# Mutating a minibinder against a Roseivivax HPt domain-containing protein

The target is an HPt domain-containing protein from Roseivivax.

Target sequence: MIDTKRISELRAELGSECFAEVAALFMADLESALGTIDPARADAVAQFHLVKGLALNLGFRDFAQLCSRIEAKDASAEDINALNRLYSTSKDALVPYLRSGDEGA

Starting binder sequence: MIKKKKKKDKEAIEEIEKIIKMAFKALKGAKNSDSLEVIYKTLQKLQDRFKEAIKNNDPKGLKKVIKMIRFFYKRFKAEIEEEEKKQ

Predicted complex (target, then binder):
Amino acid sequence: MIDTKRISELRAELGSECFAEVAALFMADLESALGTIDPARADAVAQFHLVKGLALNLGFRDFAQLCSRIEAKDASAEDINALNRLYSTSKDALVPYLRSGDEGA
Amino acid sequence: MIKKKKKKDKEAIEEIEKIIKMAFKALKGAKNSDSLEVIYKTLQKLQDRFKEAIKNNDPKGLKKVIKMIRFFYKRFKAEIEEEEKKQ
């Protein structure tokens, strides 16, 4: 799902507070990009490149792999739905690493 | 006290500007990489946060943003080195 070893290393290097802020930055950008991505648009390829780059930096390994498979073919609405589902699962898997953030709120 | 803070801020501003300039030059010379473009855009966003922290006299925020800029620049350089190895 996510690259837990890489995420743990990033968290150790940045510290928990800075890591949480970095993760929030990337997740906000990823969520915004997913919300506007449309395979029928002329810039669809650029949009898939953007979400893949964000996923690689965030350690969302399986998400990035799915982006690569989509880049190898014409993207469909079903592909967007699969990305959104995998993002949600990947985000849930990241939550334990965001301990400096709000655990109970 | 104010002059100490102003001198420290000026040194930080100069460091950040150098980092962004070096990253831009390296990106122009690199192959297109989804990860490198994201890191560069992130450095630009952090530079905006840096300027905002100075404007608002937010020393805690300033310290965090400098740490994050330095971290992403390290990652940028490491990925450039990996791309050069694939030559």

All structures and binding effects described here are predicted by computation, and none is measured.

## 1. K7R

Binder K7, in helix 1, has no steady contact with the target. The binder bearing K7R is predicted to engage the target about as tightly as the starting sequence, which remains the working design. Arginine keeps the positive charge and likewise finds no partner, which probably explains the result.

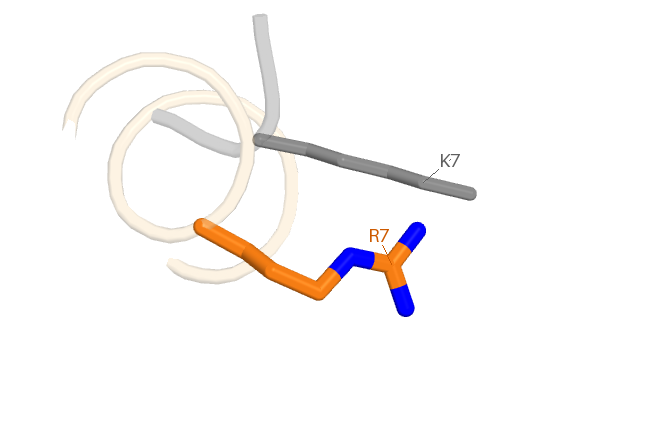
K7R, with the old side chain gray and the new one orange; target residues are blue in close-ups, but none is near enough to appear here. These views use one predicted model apiece and draw its polar contacts as dashes; some don't hold up in repeat predictions, and the text doesn't count them.

## 2. V38T, F71Y and F72V

Binder V38, in helix 2, rests against target F26, G53 and L54. In helix 3, binder F71 meets target L10, E13 and L14, while binder F72 meets target V22 and F26. Put simply, these mutations are predicted to make the binder stick less tightly, and they are dropped.

The variant cannot be placed reliably on the target, so its contacts are unknown. Adding hydroxyl groups and removing a ring may spoil a largely nonpolar fit, though no single mutation can be blamed.

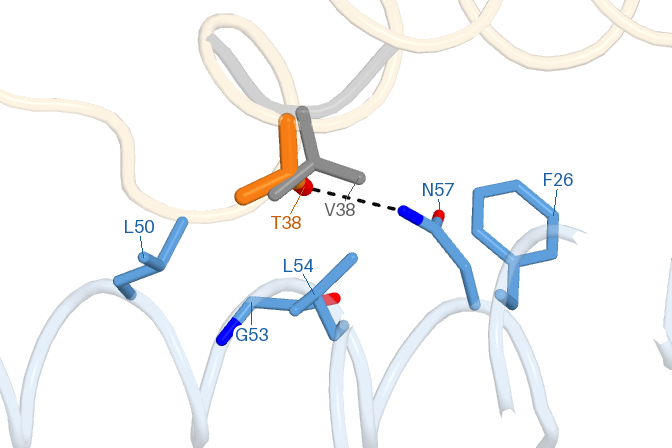
V38T with target F26, L50, G53, L54 and N57.

## 3. D34Q, S35D and F71L

In helix 2, binder D34 touches and hydrogen-bonds to target H49 and forms a salt bridge with target K52, although the like-charged target E71 is close. Binder S35 hydrogen-bonds to target N57, and binder F71 covers target L10, E13 and L14. The modelled complex with this variant is far weaker than that with the working design, which is retained.

Again, no dependable binding geometry emerges. Losing the salt bridge, moving a negative charge and shrinking an aromatic side chain could each contribute.

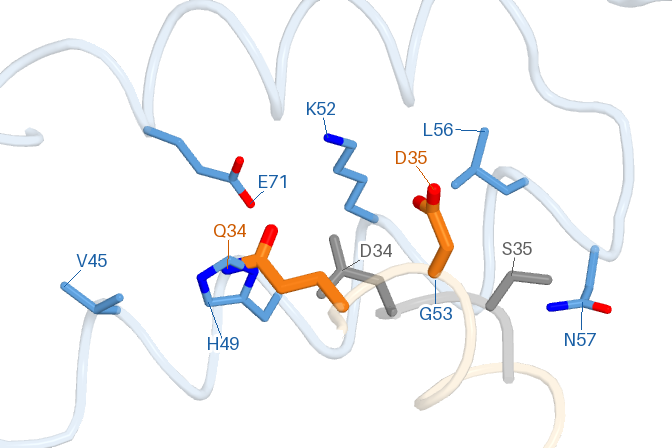
D34Q and S35D, laid onto the earlier design's pose, with target residues including H49, K52, N57 and E71.

## 4. F24E, I39Y and T42H

Binder F24, in helix 1, makes no lasting target contact. In helix 2, binder I39 grazes target N57 and binder T42 lies against target F26. Predicted binding after these mutations is stronger, and the variant becomes the working design.

Binder Y39 contacts target F26 and hydrogen-bonds to target N57. Binder H42 sits against target L25 and D29, hydrogen-bonding to the latter, while binder E24 has no steady partner. The whole binder also shifts: its M68 reaches target E21, its F71 reaches target V22 and F26, and its D34 leaves target H49 and K52. The polar rings plausibly suit a surface where nonpolar and hydrogen-bonding groups adjoin, but the gain belongs to the mutations as a set.

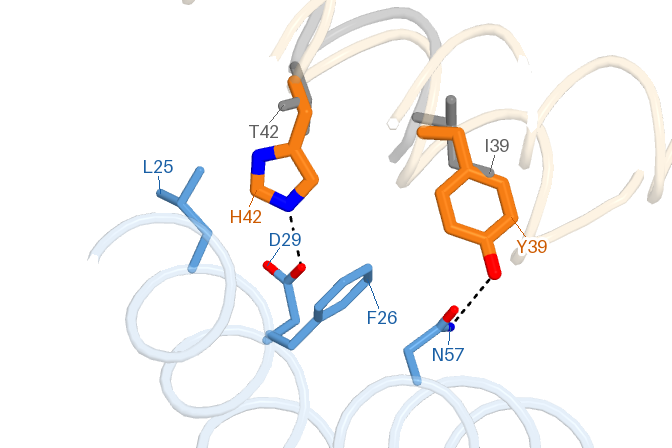
T42H and I39Y, with the old binder laid onto the new pose, beside target L25, F26, D29 and N57.

## 5. D34L

In the shifted arrangement, binder D34 lies against target L50. After D34L, the binder is expected to hold on to the target more tightly than the working design does, and the mutation is kept.

Leucine nestles against target A46, Q47 and L50. Elsewhere, binder V38 gains contact with target D29, binder K67 with target L14, and binder E79 hydrogen-bonds to target H49. The likely reason is that a carboxylate stripped of its polar partners is costly to bury, whereas leucine matches the nearby alanine and leucine.

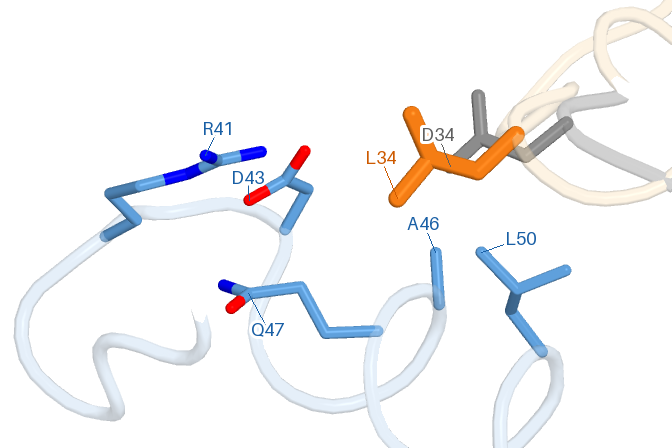
D34L with target R41, D43, A46, Q47 and L50.

## 6. S35T and R75L

Binder S35 now only brushes target H49 and L50, while binder R75, in helix 3, hydrogen-bonds to target N57. The binder bearing both mutations is predicted to engage the target more tightly than the working design, and replaces it.

Binder T35 remains just as peripheral. Binder L75 trades the hydrogen bond for contact with target F26, and binder K74 gains a salt bridge to target E13. Better nonpolar coverage of target F26 is a reasonable explanation, although neither mutation is tested alone.

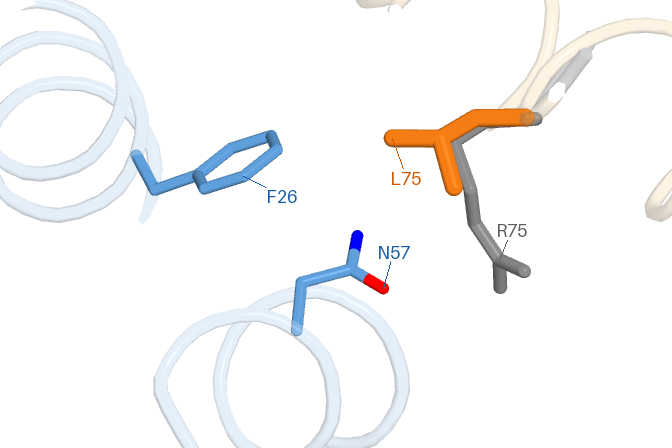
R75L with target F26 and N57.

## 7. L75F

Binder L75 leans on target F26. Put simply, L75F makes the modelled binder stick less tightly, so leucine stays.

Phenylalanine touches both F26 and N57 of the target, so lost contacts do not explain the decline. The bulkier ring may fit awkwardly beside the polar asparagine.

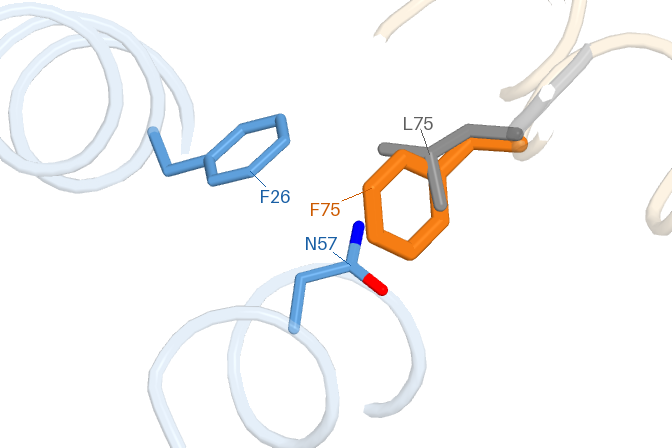
L75F with target F26 and N57.

## 8. I16A, K60H and M68I

Binder I16, in helix 1, and K60, in helix 3, have no steady target partners. Binder M68, also in helix 3, lies across target C18, E21 and V22. The complex with this variant is predicted to be less tight than that with the working design, and the mutations are discarded.

Binder I68 keeps methionine's partners, binder H60 adds a hydrogen bond to target E17, and binder A16 stays off the interface. These contacts do not account for the loss. One possibility is that the small alanine loosens the binder's own helical packing.

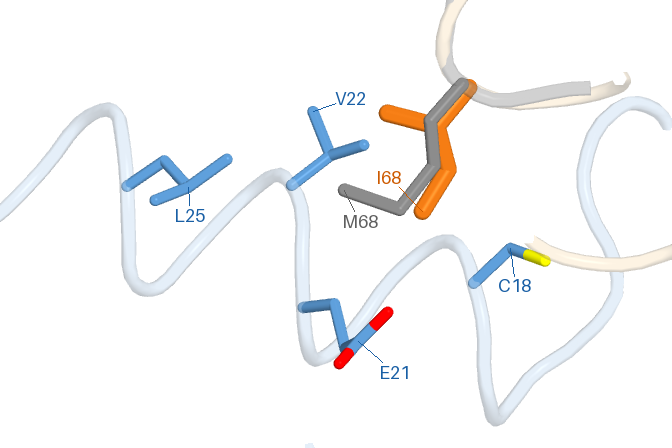
M68I with target C18, E21, V22 and L25.

## 9. L34G and F72M

Binder L34 contacts target A46, Q47 and L50, and binder F72 spans target V22, L25 and F26. Computed binding after these mutations is weaker, and neither is kept.

Binder G34 only skims target L50, and binder M72 retains only target F26. Binder Y39 gains contact with that ring as binder F71 loses it, and binder E79 no longer packs against target H49. Reduced nonpolar coverage is the likely cause, and glycine may also destabilize helix 2.

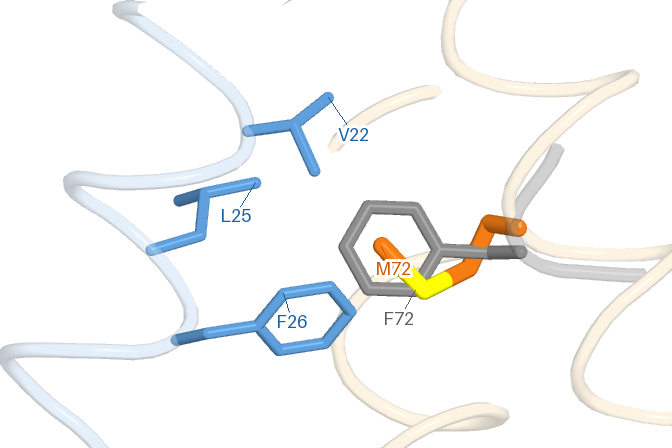
F72M with target V22, L25 and F26.

## 10. H42F, K60E and M68K

Binder H42 touches target L25 and hydrogen-bonds to target D29. Binder K60 has no regular partner, and binder M68 covers target C18, E21 and V22. After these mutations, the binder is predicted to hold on more loosely than the working design, which stands.

Binder F42 contacts target L25, F26 and D29 but cannot supply the hydrogen bond, and binder E60 remains unengaged. Binder K68 forms a salt bridge with target E21, while binder R49 and K64 lose theirs to that residue. Binder K41 gains one to target D29. The new charge pairs may simply fail to repay the interactions given up.

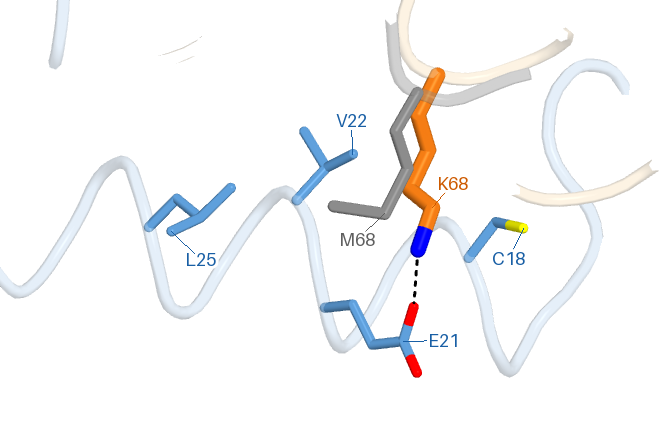
M68K with target C18, E21, V22 and L25.

## 11. M68I

Binder M68, lying on target C18, E21 and V22, now changes alone. The binder bearing M68I is expected to engage the target about as tightly as the working design, which keeps its methionine.

Isoleucine reaches the same residues, suggesting that either nonpolar side chain serves. The loss in variant 8 therefore probably involves I16A, K60H or the combination of mutations.

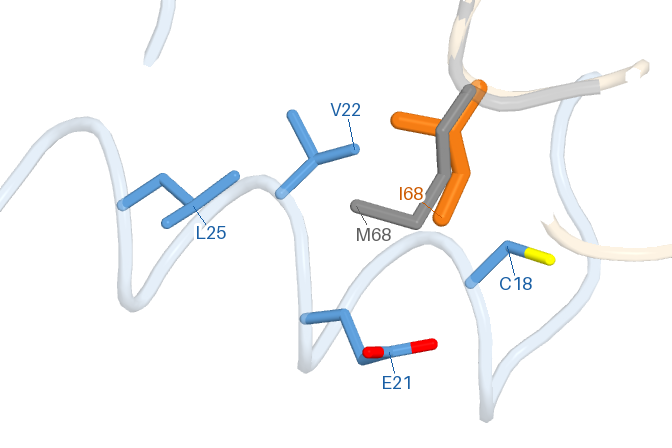
M68I as a single mutation, with target C18, E21, V22 and L25.

## 12. L34E, F72Y and L75F

Binder L34 sits against target A46, Q47 and L50. Binder F72 covers target V22, L25 and F26, sharing the last with binder L75. Put simply, these mutations are predicted to make the binder stick far less tightly, and all are dropped.

Binder E34 loses leucine's packing and brings a negative charge near target D43. Binder Y72 keeps its predecessor's partners, binder F75 again reaches target N57, and binder F71 loses target F26. Repulsion and lost packing at binder position 34 probably add to the penalty seen with L75F alone.

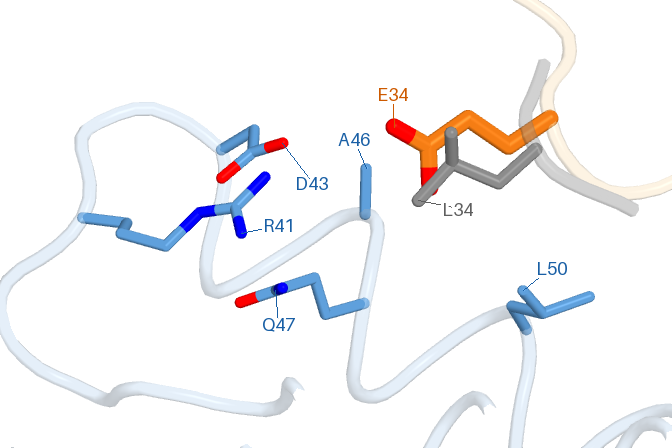
L34E with target R41, D43, A46, Q47 and L50.

## 13. V38F, M68Y and F71L

Binder V38 touches target D29 and L50, binder M68 touches target C18, E21 and V22, and binder F71 bridges target L10, L14, V22 and F26. The modelled complex with this variant is less tight, leaving the working design unchanged.

Binder F38 adds target L54, and binder Y68 hydrogen-bonds to target E21. However, binder L71 reaches only target L14 and V22, and binder H42 and K67 also lose packing. Leucine may be too small to span this patch, though the enlarged side chains could also disturb the fit.

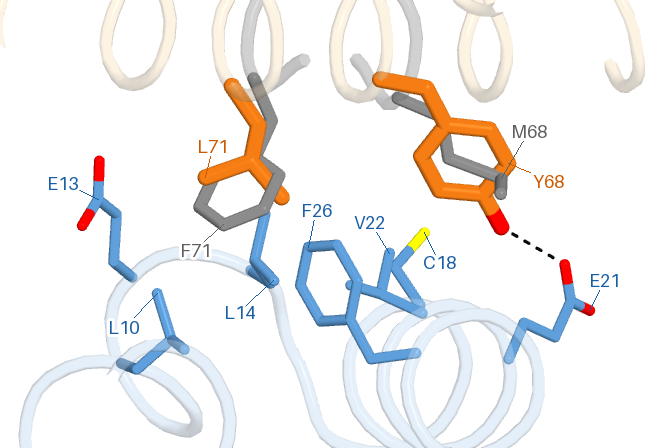
F71L and M68Y with target L10, E13, L14, C18, E21, V22 and F26.

## 14. L75S and E79L

Binder L75 contacts target F26. A turn further along helix 3, binder E79 rests against target H49 and hydrogen-bonds to it. Predicted binding after these mutations is far weaker, and neither is carried forward.

Binder S75 merely grazes target N57, and binder L79 has no steady contact. Although binder Y39 picks up target F26, the joint loss of a nonpolar contact and a hydrogen bond probably leaves this end of helix 3 poorly anchored.

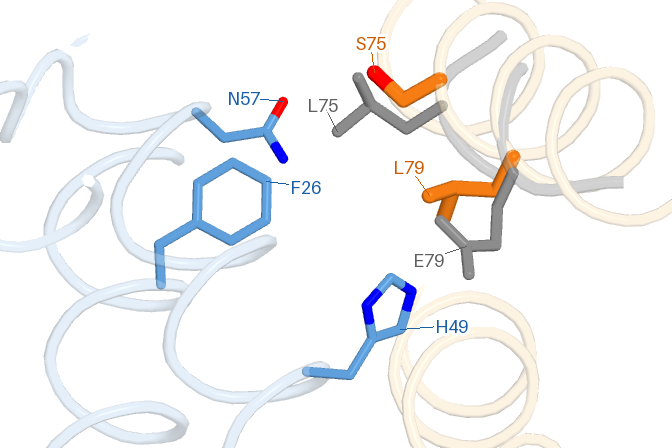
L75S and E79L with target F26, H49 and N57.

## 15. L34M, F71W and F72W

Binder L34 meets target A46, Q47 and L50, while binder F71 and F72 together cover target L10, L14, V22, L25 and F26. After these mutations, the binder is computed to hold on more loosely than the working design, which is retained.

Binder M34 adds target D43 and binder W71 adds target E13, but binder W72 and M68 both lose target V22. The larger rings may prevent close seating, and nonpolar contact with acidic residues probably offers little in return.

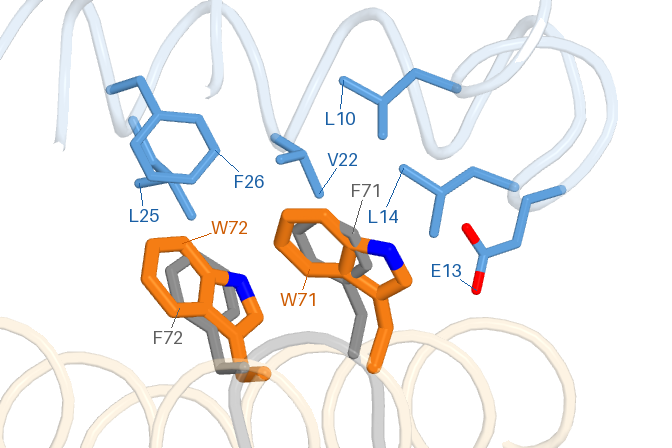
F71W and F72W with target L10, E13, L14, V22, L25 and F26.

## 16. K6R and E82I

Binder K6, in helix 1, has no persistent target contact, and binder E82, in helix 3, scarcely reaches target H49. The binder bearing both mutations is predicted to engage the target about as tightly as the working design, and they are not adopted.

The new residues are equally peripheral, which likely explains the result. Binder M68 loses contact with target C18 at no evident cost.

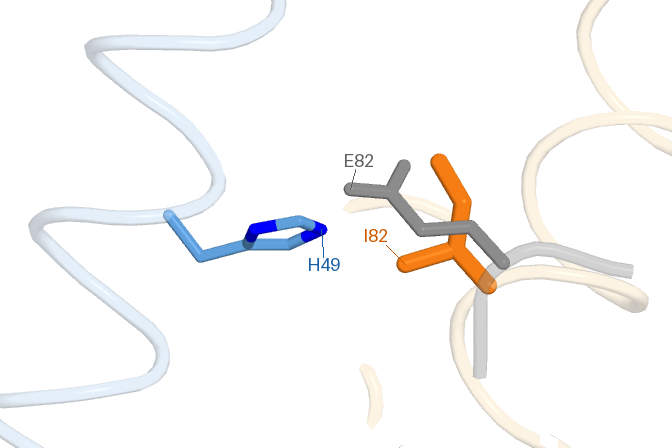
E82I with target H49.

## What the target wants from a binder

The best design is variant 6, which carries F24E, D34L, S35T, I39Y, T42H and R75L. It is predicted to bind far more tightly than the starting binder, and its interface is modelled with confidence.

Final sequence: MIKKKKKKDKEAIEEIEKIIKMAEKALKGAKNSLTLEVYYKHLQKLQDRFKEAIKNNDPKGLKKVIKMIRFFYKLFKAEIEEEEKKQ

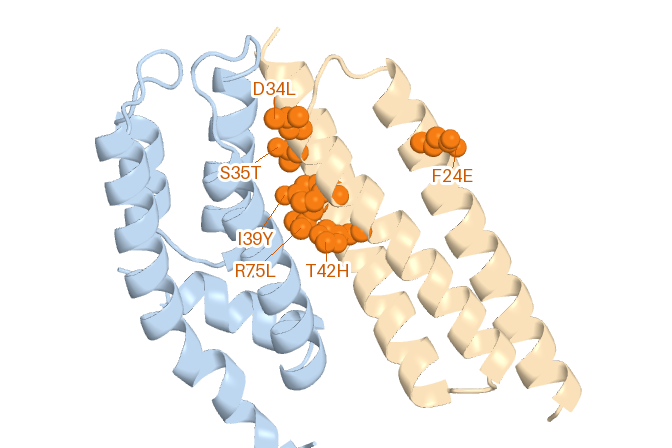
The whole final complex, with the target pale blue, the binder pale orange and the side chains that differ from the start as orange spheres.

The predictions favor a nonpolar face on binder helix 3, laid over target L10, L14, C18, V22, L25 and F26. It uses methionine or isoleucine at 68, phenylalanine at 71 and 72, and leucine at 75. On binder helix 2, they favor leucine at 34 and retain valine at 38, both beside target L50.

Around this core, the favored design places hydrogen-bonding side chains: binder Y39, H42 and E79 pair with target N57, D29 and H49, respectively. Positive binder residues R49, K64 and K74 meet the acidic target residues E13, E17 and E21, and binder K67 hydrogen-bonds to the backbone of target L14.

The predictions disfavor a negative charge at binder position 34 in the final arrangement, and phenylalanine at 75. Variants that shrink binder positions 34, 71, 72 or 75, put tryptophan at 71 and 72, or remove the hydrogen bonds at 42 or 79 also fare worse, though that evidence comes from combined mutations. Matching size and polarity appears to matter more than adding contacts.